# Antibody mutations against a KTSC domain-containing protein

The target is a KTSC domain-containing protein from a Verrucomicrobiota bacterium.

Target sequence (residues cited without a prefix): MNMYAHPVKLAAVDAEMFESVGYVDGSRSLFIKFRNAPALCFEKVPRFRYQGLLAAPRKDAYYKTFIKDQFIAKAVEFPAAG

Starting Fv (H: heavy, L: light, each numbered sequentially): VH: EVQLQQSGPELVQPGASVKISCKTSGYDFTSHWMHWVKQSHGKSLEWIGGILPGDGETSYKQSFKDKATLTVDKSSSTAYMELNSLTSEDSAVYYCATWNTTYWGQGTLVTVSA VL: DILLTQSPAILSVSPGERVSFSCRASQSIGFNLHWFQQRINGSPRLLIEYTAIPESGIPSRFSGSGSGTDFTLTINSVESEDIADYYCQQRDETSMTFGSGTKLEIK

Predicted structure:
């Protein structure tokens, strides 16, 4: 399944709720693959929020504080991720 | 912390109008849709409509297009819903909710009595 | 227009039992199905979004599953504080639809 013209590169992360994240500069899209759940694409996310998520010592808390309630999301599918 | 605080209960006569407020804090009010939901006693939740405060764009469920009018005051981060030509069928609790429906106001009871 | 059909209207179970709530959409909505709890005199509380993503602070006994048109909310061991009405919802940026609800009663 290909929801975009090019695959999004996802980086593995150490978090309780999600397993990997990715970011596309051109569209300012932040992708989060949740454990045992669909991936979400967050729209219009500044790159520094992606960088902050990667750097955060408690990534689940960062997500809840700075991402979840600040940006519009939509569900996306990735092959065999889920 | 995101908070939505609604105006208090209203007791009104048939044929009147009522305007309910929803004051928001803790997020960028102008960038996100605000939605309104009706719940009649003992019944399900019914979406009324939404508004994007930044430019005033609205979307309404068809059955509410002639009943409800959504507006905002950007300077106070407050959304409003006006219900016109009230009948007993408009008696309900009305909620405002954020675009992702994570946060809801406490509800405003509107009672329309003969 | 998307219709959400919840069944059954009432579930009556004993504490500790596993219970499942059904929601069916009139057309495929992918994973865009969300679950709410509403206790008596309370505002709706988002439990699960996008089929299976739990909200922060939601007990782990709640889970969601499904895709397309058939969706399920499950409580794997019901507790007395779970007495409430449960609603499914689908939404996009500009509109939303709720199911008719299922009332959970504890014997």
């Amino acid at each position: 399944m290909n929801m975009y013209a090019h695959p999004v590169k996802l980086a593995a992360v150490d978090a309780e709720m999600f397993e990997s994240v990715g970011y596309v500069d051109g569209s300012r899209s932040l992708f989060i693959k949740f454990r045992n759940a669909p991936a979400l694409c967050f729209e219009k996310v500044p790159r520094f929020r992606y960088q902050g998520l990667l750097a955060a010592p408690r990534k689940d808390a960062y997500y809840k504080t700075f991402i979840k309630d600040q940006f519009i999301a939509k569900a996306v599918e990735f092959p065999a991720a889920g | 912390e995101v908070q939505l605080q609604q105006s208090g209960p209203e007791l009104v006569q048939p044929g009147a109008s009522v305007k309910i407020s929803c004051k928001t804090s803790g997020y960028d009010f102008t960038s996100h849709w605000m939605h309104w939901v009706k719940q009649s006693h003992g019944k399900s939740l019914e979406w009324i409509g939404g508004i994007l405060p930044g430019d005033g764009e609205t979307s309404y469920k068809q059955s509410f297009k002639d009943k409800a009018t959504l507006t905002v005051d950007k300077s106070s981060s407050t959304a409003y819903m006006e219900l016109n030509s009230l009948t007993s069928e408009d008696s309900a609790v009305y909620y405002c909710a954020t675009w992702n429906t994570t946060y809801w106001g406490q509800g405003t009871l509107v009672t329309v009595s003969a | 227009d998307i219709l959400l059909t919840q069944s059954p209207a009432i579930l009556s179970v004993s504490p500790g039992e596993r219970v499942s709530f059904s929601c069916r959409a009139s057309q495929s909505i992918g994973f865009n199905l969300h679950w709410f709890q509403q206790r008596i005199n309370g505002s709706p509380r988002l439990l699960i979004e996008y089929t299976a993503i739990p909200e922060s602070g939601i007990p782990s006994r709640f889970s969601g599953s499904g895709s397309g048109t058939d969706f399920t909310l499950t409580i794997n061991s019901v507790e007395s504080e779970d007495i409430a009405d449960y609603y499914c919802q689908q939404r996009d940026e500009t509109s939303m639809t709720f199911g008719s609800g299922t009332k959970l009663e504890i014997k």

All structures here are modeled, so every effect on binding is a prediction, not a measurement.

## Step 1: L:Pro54 to Ile

What happens when L:Pro54, which only grazes the target's Met17, becomes Ile? Predicted binding is essentially unchanged, and the starting design remains the incumbent. Ile is just as peripheral.

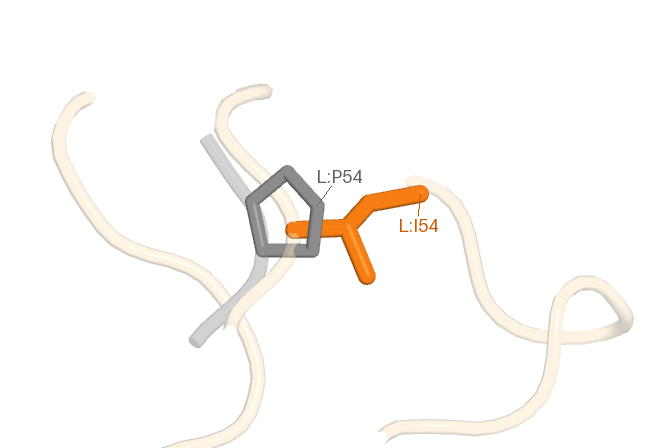
L:Pro54 to Ile, with no target residue near enough to draw; close-ups show old side chains gray, new ones orange and target residues blue. These views use one predicted model apiece and draw its polar contacts as dashes; only those that persist from model to model count as bonds in the text.

## Step 2: H:Asn100 to Arg

H:Asn100 hydrogen-bonds to Asp69, so how does Arg fare there? It is expected to hurt and is dropped. The complex cannot be placed reliably; perhaps Arg is too long, despite complementing the aspartate's charge.

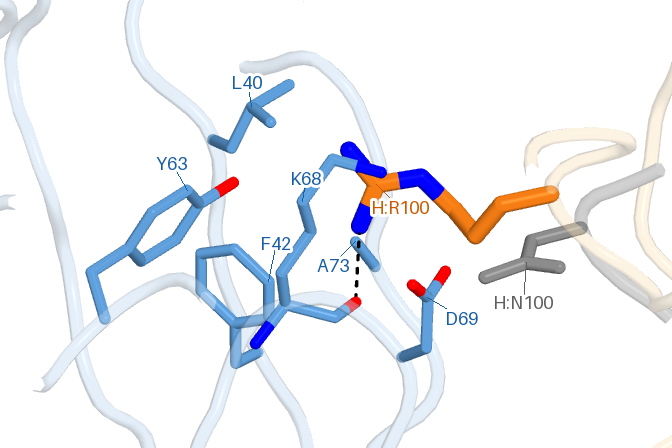
H:Asn100 to Arg, with Lys68, Asp69 and Ala73.

## Step 3: L:Tyr50 to Pro

L:Tyr50 lies against Leu40, Ala73, Lys74 and Ala75 and hydrogen-bonds to the Ala73 backbone. What does Pro do? It is predicted to impair binding severely and is discarded. No dependable pose emerges. Pro probably leaves this strand surface uncovered and may distort CDR-L2.

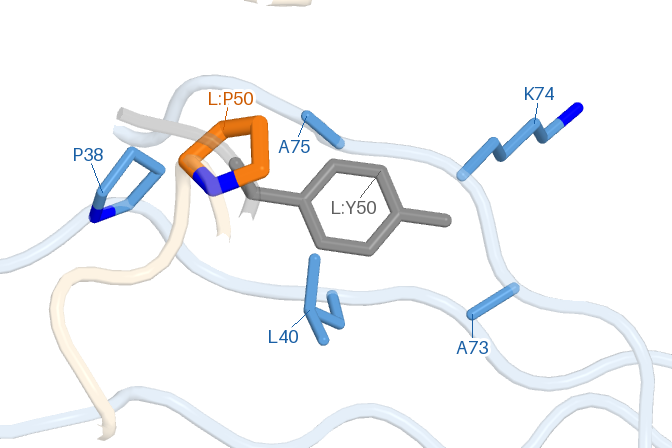
L:Tyr50 to Pro, overlaid on the earlier pose, with Leu40 and Ala73 to Ala75.

## Step 4: L:Tyr50 to Phe

What about Phe, which lacks the hydroxyl of that same tyrosine? This mutation is predicted to improve binding and gives a new incumbent. The Ala73 hydrogen bond disappears while the packing stays, suggesting that the ring is what matters.

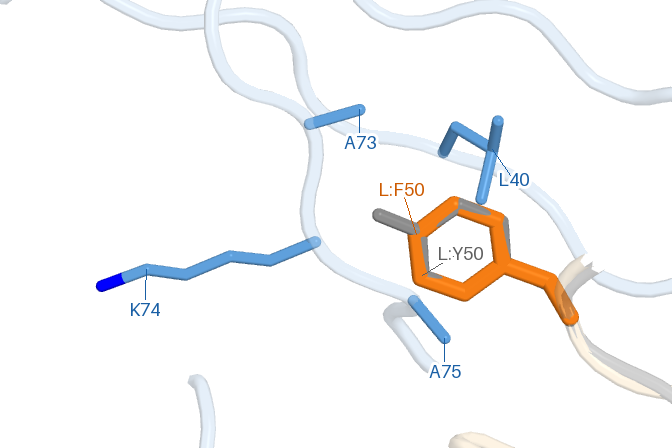
L:Tyr50 to Phe, with Leu40, Ala73, Lys74 and Ala75.

## Step 5: H:Trp99 to Lys, H:Tyr103 to Asn, L:Ile53 to Met

H:Trp99 and H:Tyr103 rest on Asp69, the tyrosine also hydrogen-bonding to it, while L:Ile53 touches Phe34 and Leu40. What if all three change? The set is expected to hurt, so the incumbent stays. Lys still meets Asp69 and Met adds Ala37, but Asn loses contact. The pose shifts, taking L:Glu49 from its Lys68 salt bridge toward the like-charged Asp69, a plausible cost that cannot be assigned to one mutation.

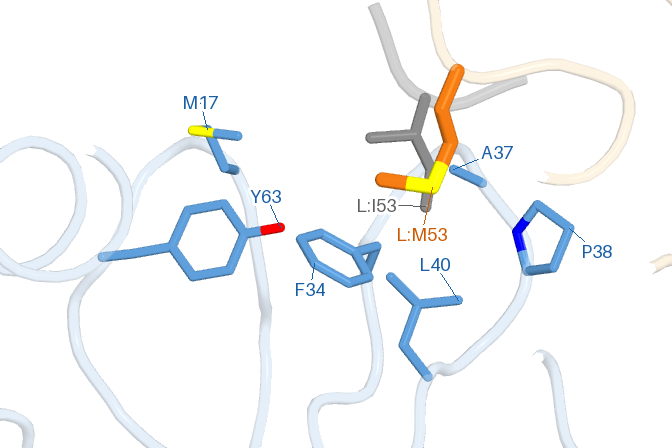
L:Ile53 to Met, with Phe34, Ala37 and Leu40.

## Step 6: L:Ala52 to Leu

L:Ala52 touches Ala37. How does the larger Leu do? It is predicted to impair binding and is not kept. Leu also reaches Pro38, but Lys68 loses its bonds to L:Glu49 and H:Thr102, which may outweigh the added packing.

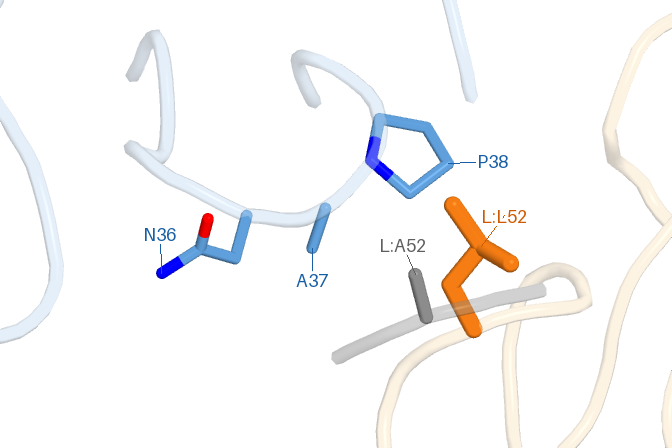
L:Ala52 to Leu, with Asn36, Ala37 and Pro38.

## Step 7: H:His32 to Ser, H:Asp55 to Asn, H:Trp99 to Thr

H:His32 hydrogen-bonds to the Gln70 backbone, H:Asp55 has no lasting contact, and H:Trp99 leans on Asp69. What follows from changing them together? The combination is expected to help and becomes the incumbent.

Ser bonds to Gln70, Asn stays clear, and Thr bonds to the Asp69 backbone while fitting against Gln70, Phe71 and Ile72. H:Trp33 now reaches Ile72, Asp69 trades hydrogen-bond partners, and L:Ala52 leaves Ala37. Smaller side chains may let this target loop settle closer, though this step cannot divide the credit.

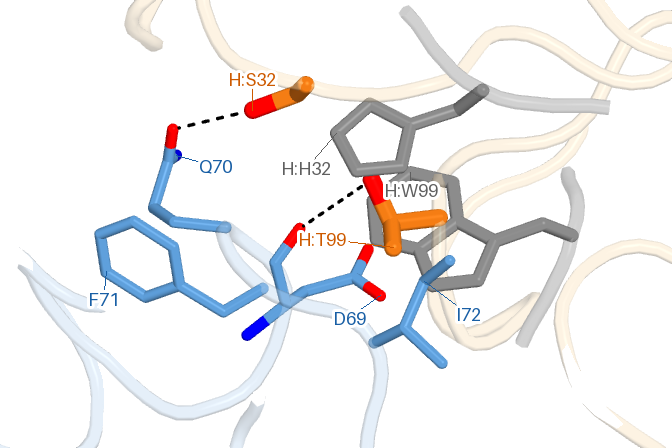
H:Trp99 to Thr and H:His32 to Ser, with Asp69 through Ile72.

## Step 8: H:Asp28 to Phe, H:Thr99 to Gln, L:Asp92 to Gln

H:Asp28 brushes Gln70, H:Thr99 fits the loop from Asp69 to Ile72, and L:Asp92 makes no stable contact. How do their replacements fare? Together they are predicted to impair binding and are dropped. Phe gains Phe66 and L:Gln92 stays clear. H:Gln99 bonds to the loop but misses Phe71, while H:Ser32 and H:Trp33 lose their partners, possibly through crowding.

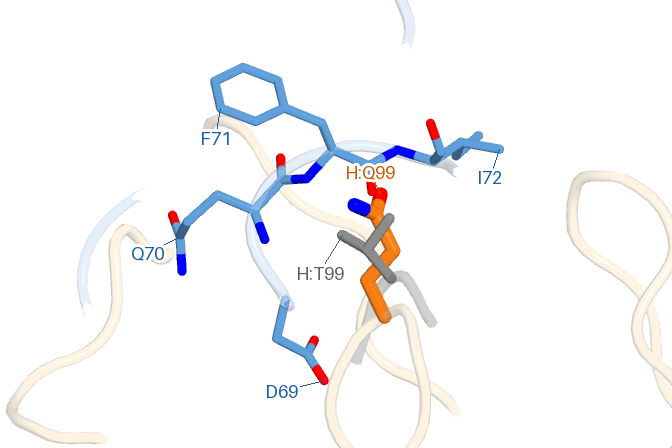
H:Thr99 to Gln, with Asp69, Gln70, Phe71 and Ile72.

## Step 9: H:Ser32 to His, L:Ala52 to Tyr, L:Glu93 to Trp

H:Ser32 bonds to Gln70, L:Ala52 is out of contact, and L:Glu93 sits near the similarly charged Glu43. What do three rings do here? They are expected to hurt badly, and the incumbent stands. His meets Asp69 and Gln70, Tyr meets Pro38, and Trp covers Glu43, Ile72 and Lys74. Losing the serine's hydrogen bond may contribute, but no cause is isolated.

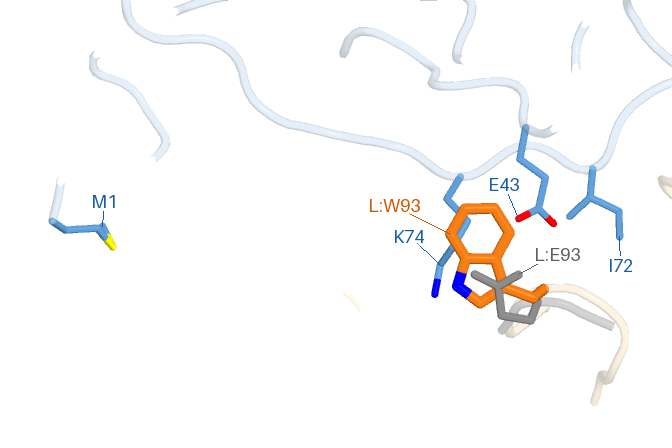
L:Glu93 to Trp, with Glu43, Ile72 and Lys74.

## Step 10: L:Ser56 to Thr

L:Ser56 skims the helix residue Lys64. Does Thr make a difference? Predicted binding hardly moves, so Ser stays. Thr hydrogen-bonds to Lys64, but a bond at the rim may gain little over one to water.

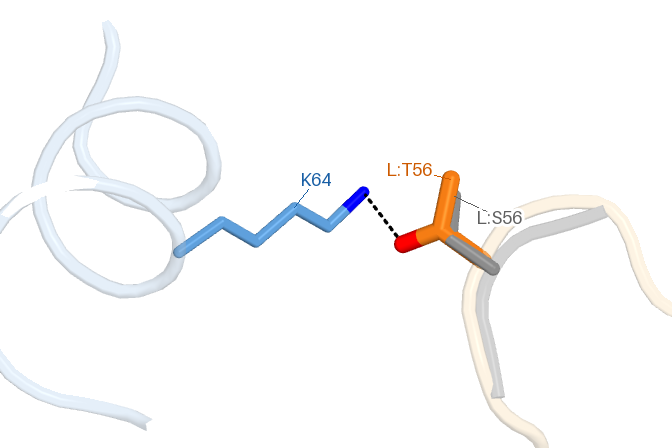
L:Ser56 to Thr, with Lys64.

## Step 11: H:Thr99 to Trp

What if H:Thr99, nestled along Asp69 to Ile72, alone reverts to Trp? A large impairment of binding is predicted, and Thr is retained. Trp touches Phe71 and Ile72 but loses the Asp69 backbone bond, and H:Ser32, H:Trp33 and H:Thr98 lose their contacts with the loop. Its bulk probably holds these neighbors away.

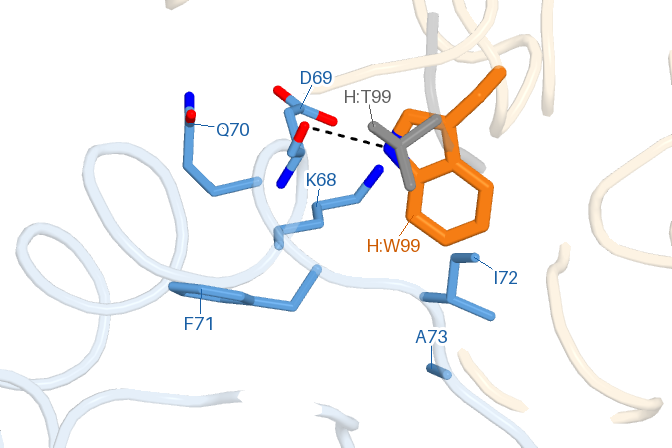
H:Thr99 to Trp, with Asp69, Gln70, Phe71 and Ile72.

## Step 12: L:Ala52 to Glu

With L:Ala52 still out of contact, what does Glu bring? It is expected to hurt and is set aside. Glu reaches Pro38, but L:Ile53 loses Leu40. A carboxylate likely suits this nonpolar patch poorly.

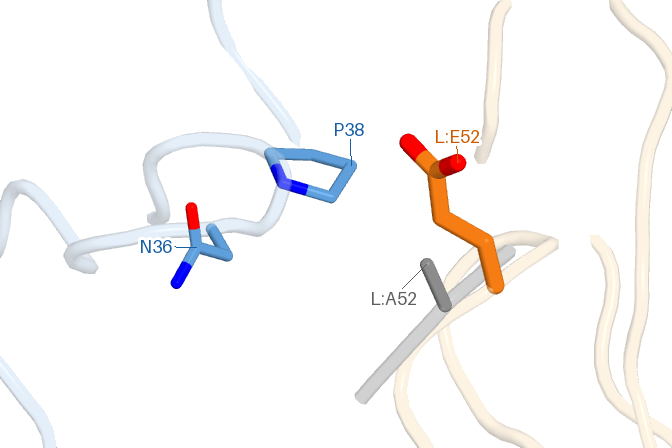
L:Ala52 to Glu, with Asn36 and Pro38.

## Step 13: H:Trp33 to Leu

H:Trp33 lies against Ile72. How does Leu compare? The swap is predicted to impair binding, so Trp stays. Leu still touches Ile72, presumably covering less of it, and L:Asn32 no longer rests on Ala75.

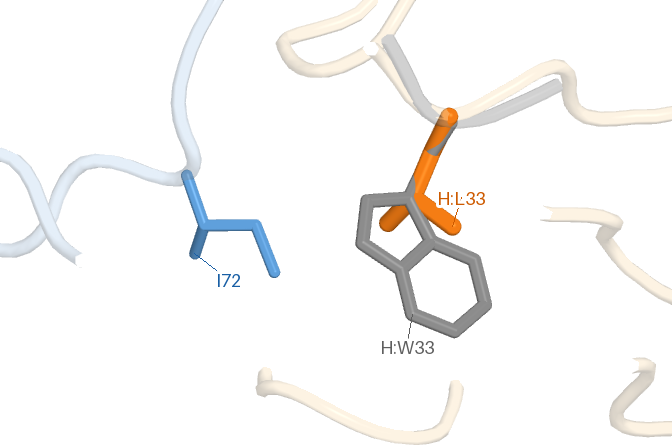
H:Trp33 to Leu, with Ile72.

## Step 14: L:Asp92 to Val

What comes of putting Val at L:Asp92, which has no regular target partner? It is expected to hurt and is rejected. Its backbone bonds to Lys74, and the charge clash between L:Glu93 and Glu43 disappears, so the contacts do not explain the result.

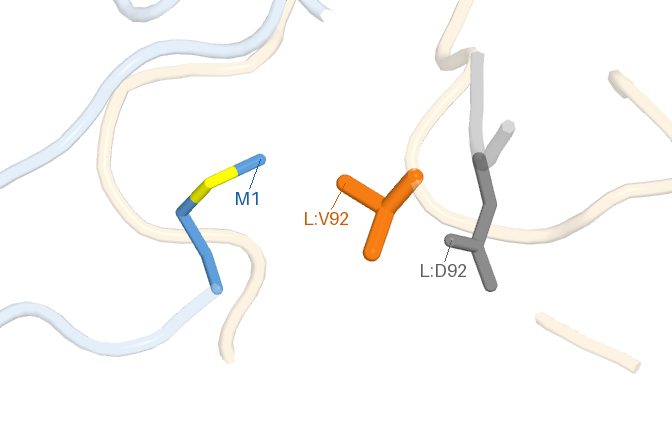
L:Asp92 to Val, with Met1.

## Step 15: L:Ala52 to Leu

L:Ala52 has been off the target since step 7. How does Leu do in this background? Now it is expected to help, and it joins the incumbent. Leu touches Ala37 and Pro38 as in step 6, but Lys68 keeps its partners. The heavy-chain mutations may have made room for it.

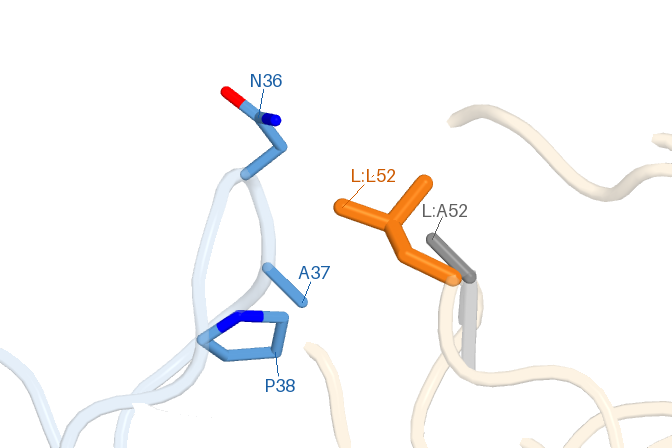
L:Ala52 to Leu, with Asn36, Ala37 and Pro38.

## Step 16: L:Phe31 to Tyr

L:Phe31 sits against Pro38. Does adding a hydroxyl matter? The predicted effect is neutral, and Phe remains. Tyr keeps the contact, apparently using its ring alone, while H:Tyr103 slips off Asp69.

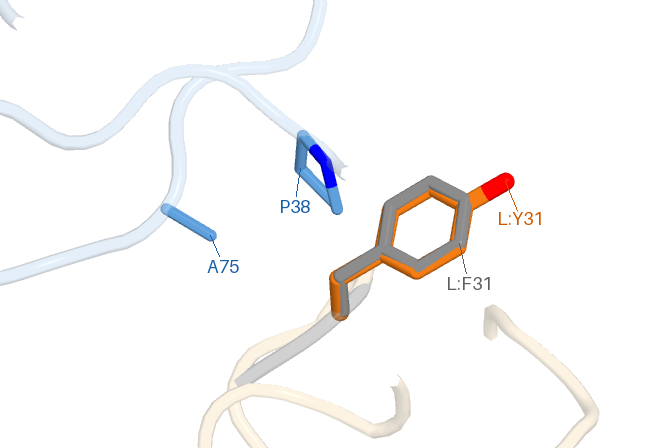
L:Phe31 to Tyr, with Pro38 and Ala75.

## Step 17: L:Ile29 to Glu, L:Phe31 to Leu, L:Ile53 to Leu

L:Ile29 stays off the target, L:Phe31 touches Pro38, and L:Ile53 spans Phe34, Ala37 and Leu40. What do these mutations do jointly? They are predicted to impair binding and are not adopted. Glu makes no contact, L:Leu31 keeps Pro38, and L:Leu53 loses Leu40. Thinner hydrophobic packing or a disturbed CDR-L1 could be responsible.

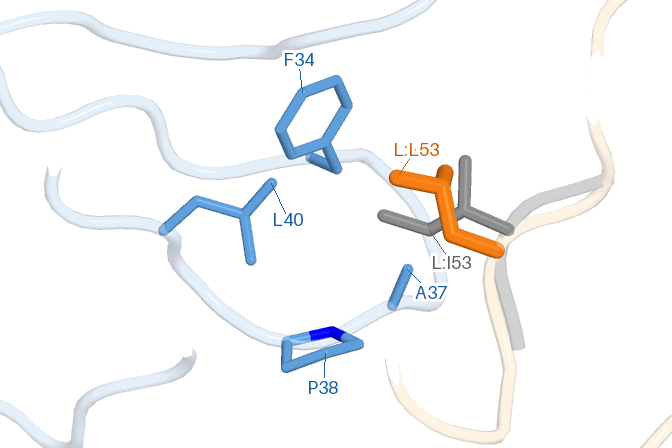
L:Ile53 to Leu, with Phe34, Ala37 and Leu40.

## Step 18: H:Ser32 to Tyr

What happens when Tyr replaces H:Ser32, a hydrogen-bond partner of Gln70? It is expected to hurt greatly, so Ser stays. The ring presses against Asp69 and Gln70 without that bond, and the bonds from H:Asp28 to Gln70 and H:Asn100 to Ala73 vanish. The space seems too tight for a ring.

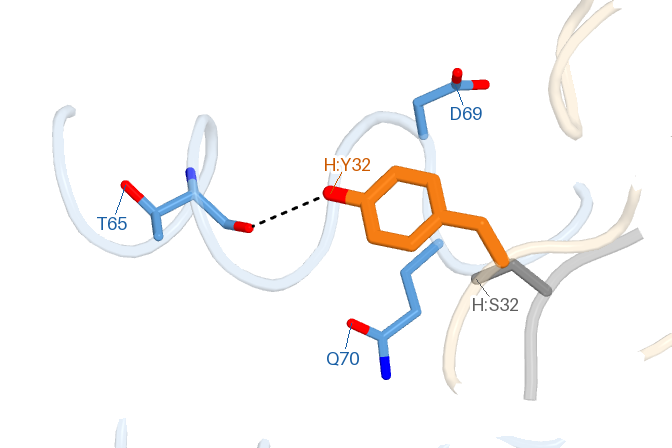
H:Ser32 to Tyr, with Thr65, Asp69 and Gln70.

## The final design

The best design carries H:His32 to Ser, H:Asp55 to Asn, H:Trp99 to Thr, L:Tyr50 to Phe and L:Ala52 to Leu. It is predicted to bind far better than the start, with a confidently modeled interface.

Final sequence: VH: EVQLQQSGPELVQPGASVKISCKTSGYDFTSSWMHWVKQSHGKSLEWIGGILPGNGETSYKQSFKDKATLTVDKSSSTAYMELNSLTSEDSAVYYCATTNTTYWGQGTLVTVSA VL: DILLTQSPAILSVSPGERVSFSCRASQSIGFNLHWFQQRINGSPRLLIEFTLIPESGIPSRFSGSGSGTDFTLTINSVESEDIADYYCQQRDETSMTFGSGTKLEIK

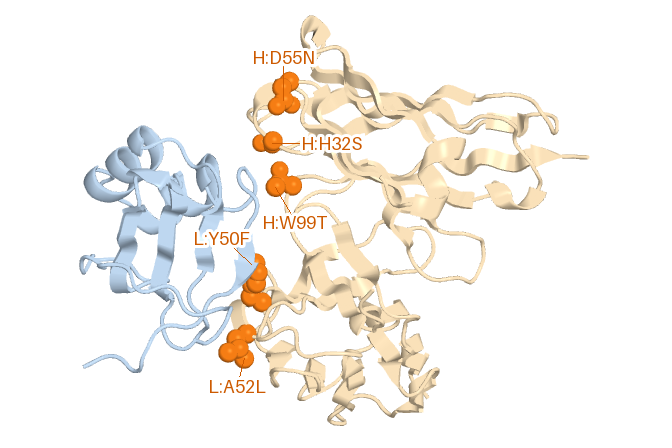
The final complex, with the target pale blue, the binder pale orange and mutated side chains as orange spheres.

## What does this target want from a binder?

Along the target loop from Lys68 to Ile72, the predictions favor compact hydrogen-bonding side chains: H:Ser32, H:Thr98, H:Thr99, H:Asn100 and H:Thr102. H:Trp33 covers Ile72, and the acidic L:Glu49 and L:Glu55 pair with Lys68.

On the neighboring strands and the Ala37–Pro38 loop, they favor nonpolar cover: Phe at L:50, Ile at L:53, Phe or Tyr at L:31, and Leu at L:52 once the heavy-chain mutations are in place.

They disfavor bulky rings at H:32 and H:99, Arg at H:100, Pro at L:50, Glu at L:52, Val at L:92, and extra contacts gained at the expense of the bonds to Lys68 through Gln70.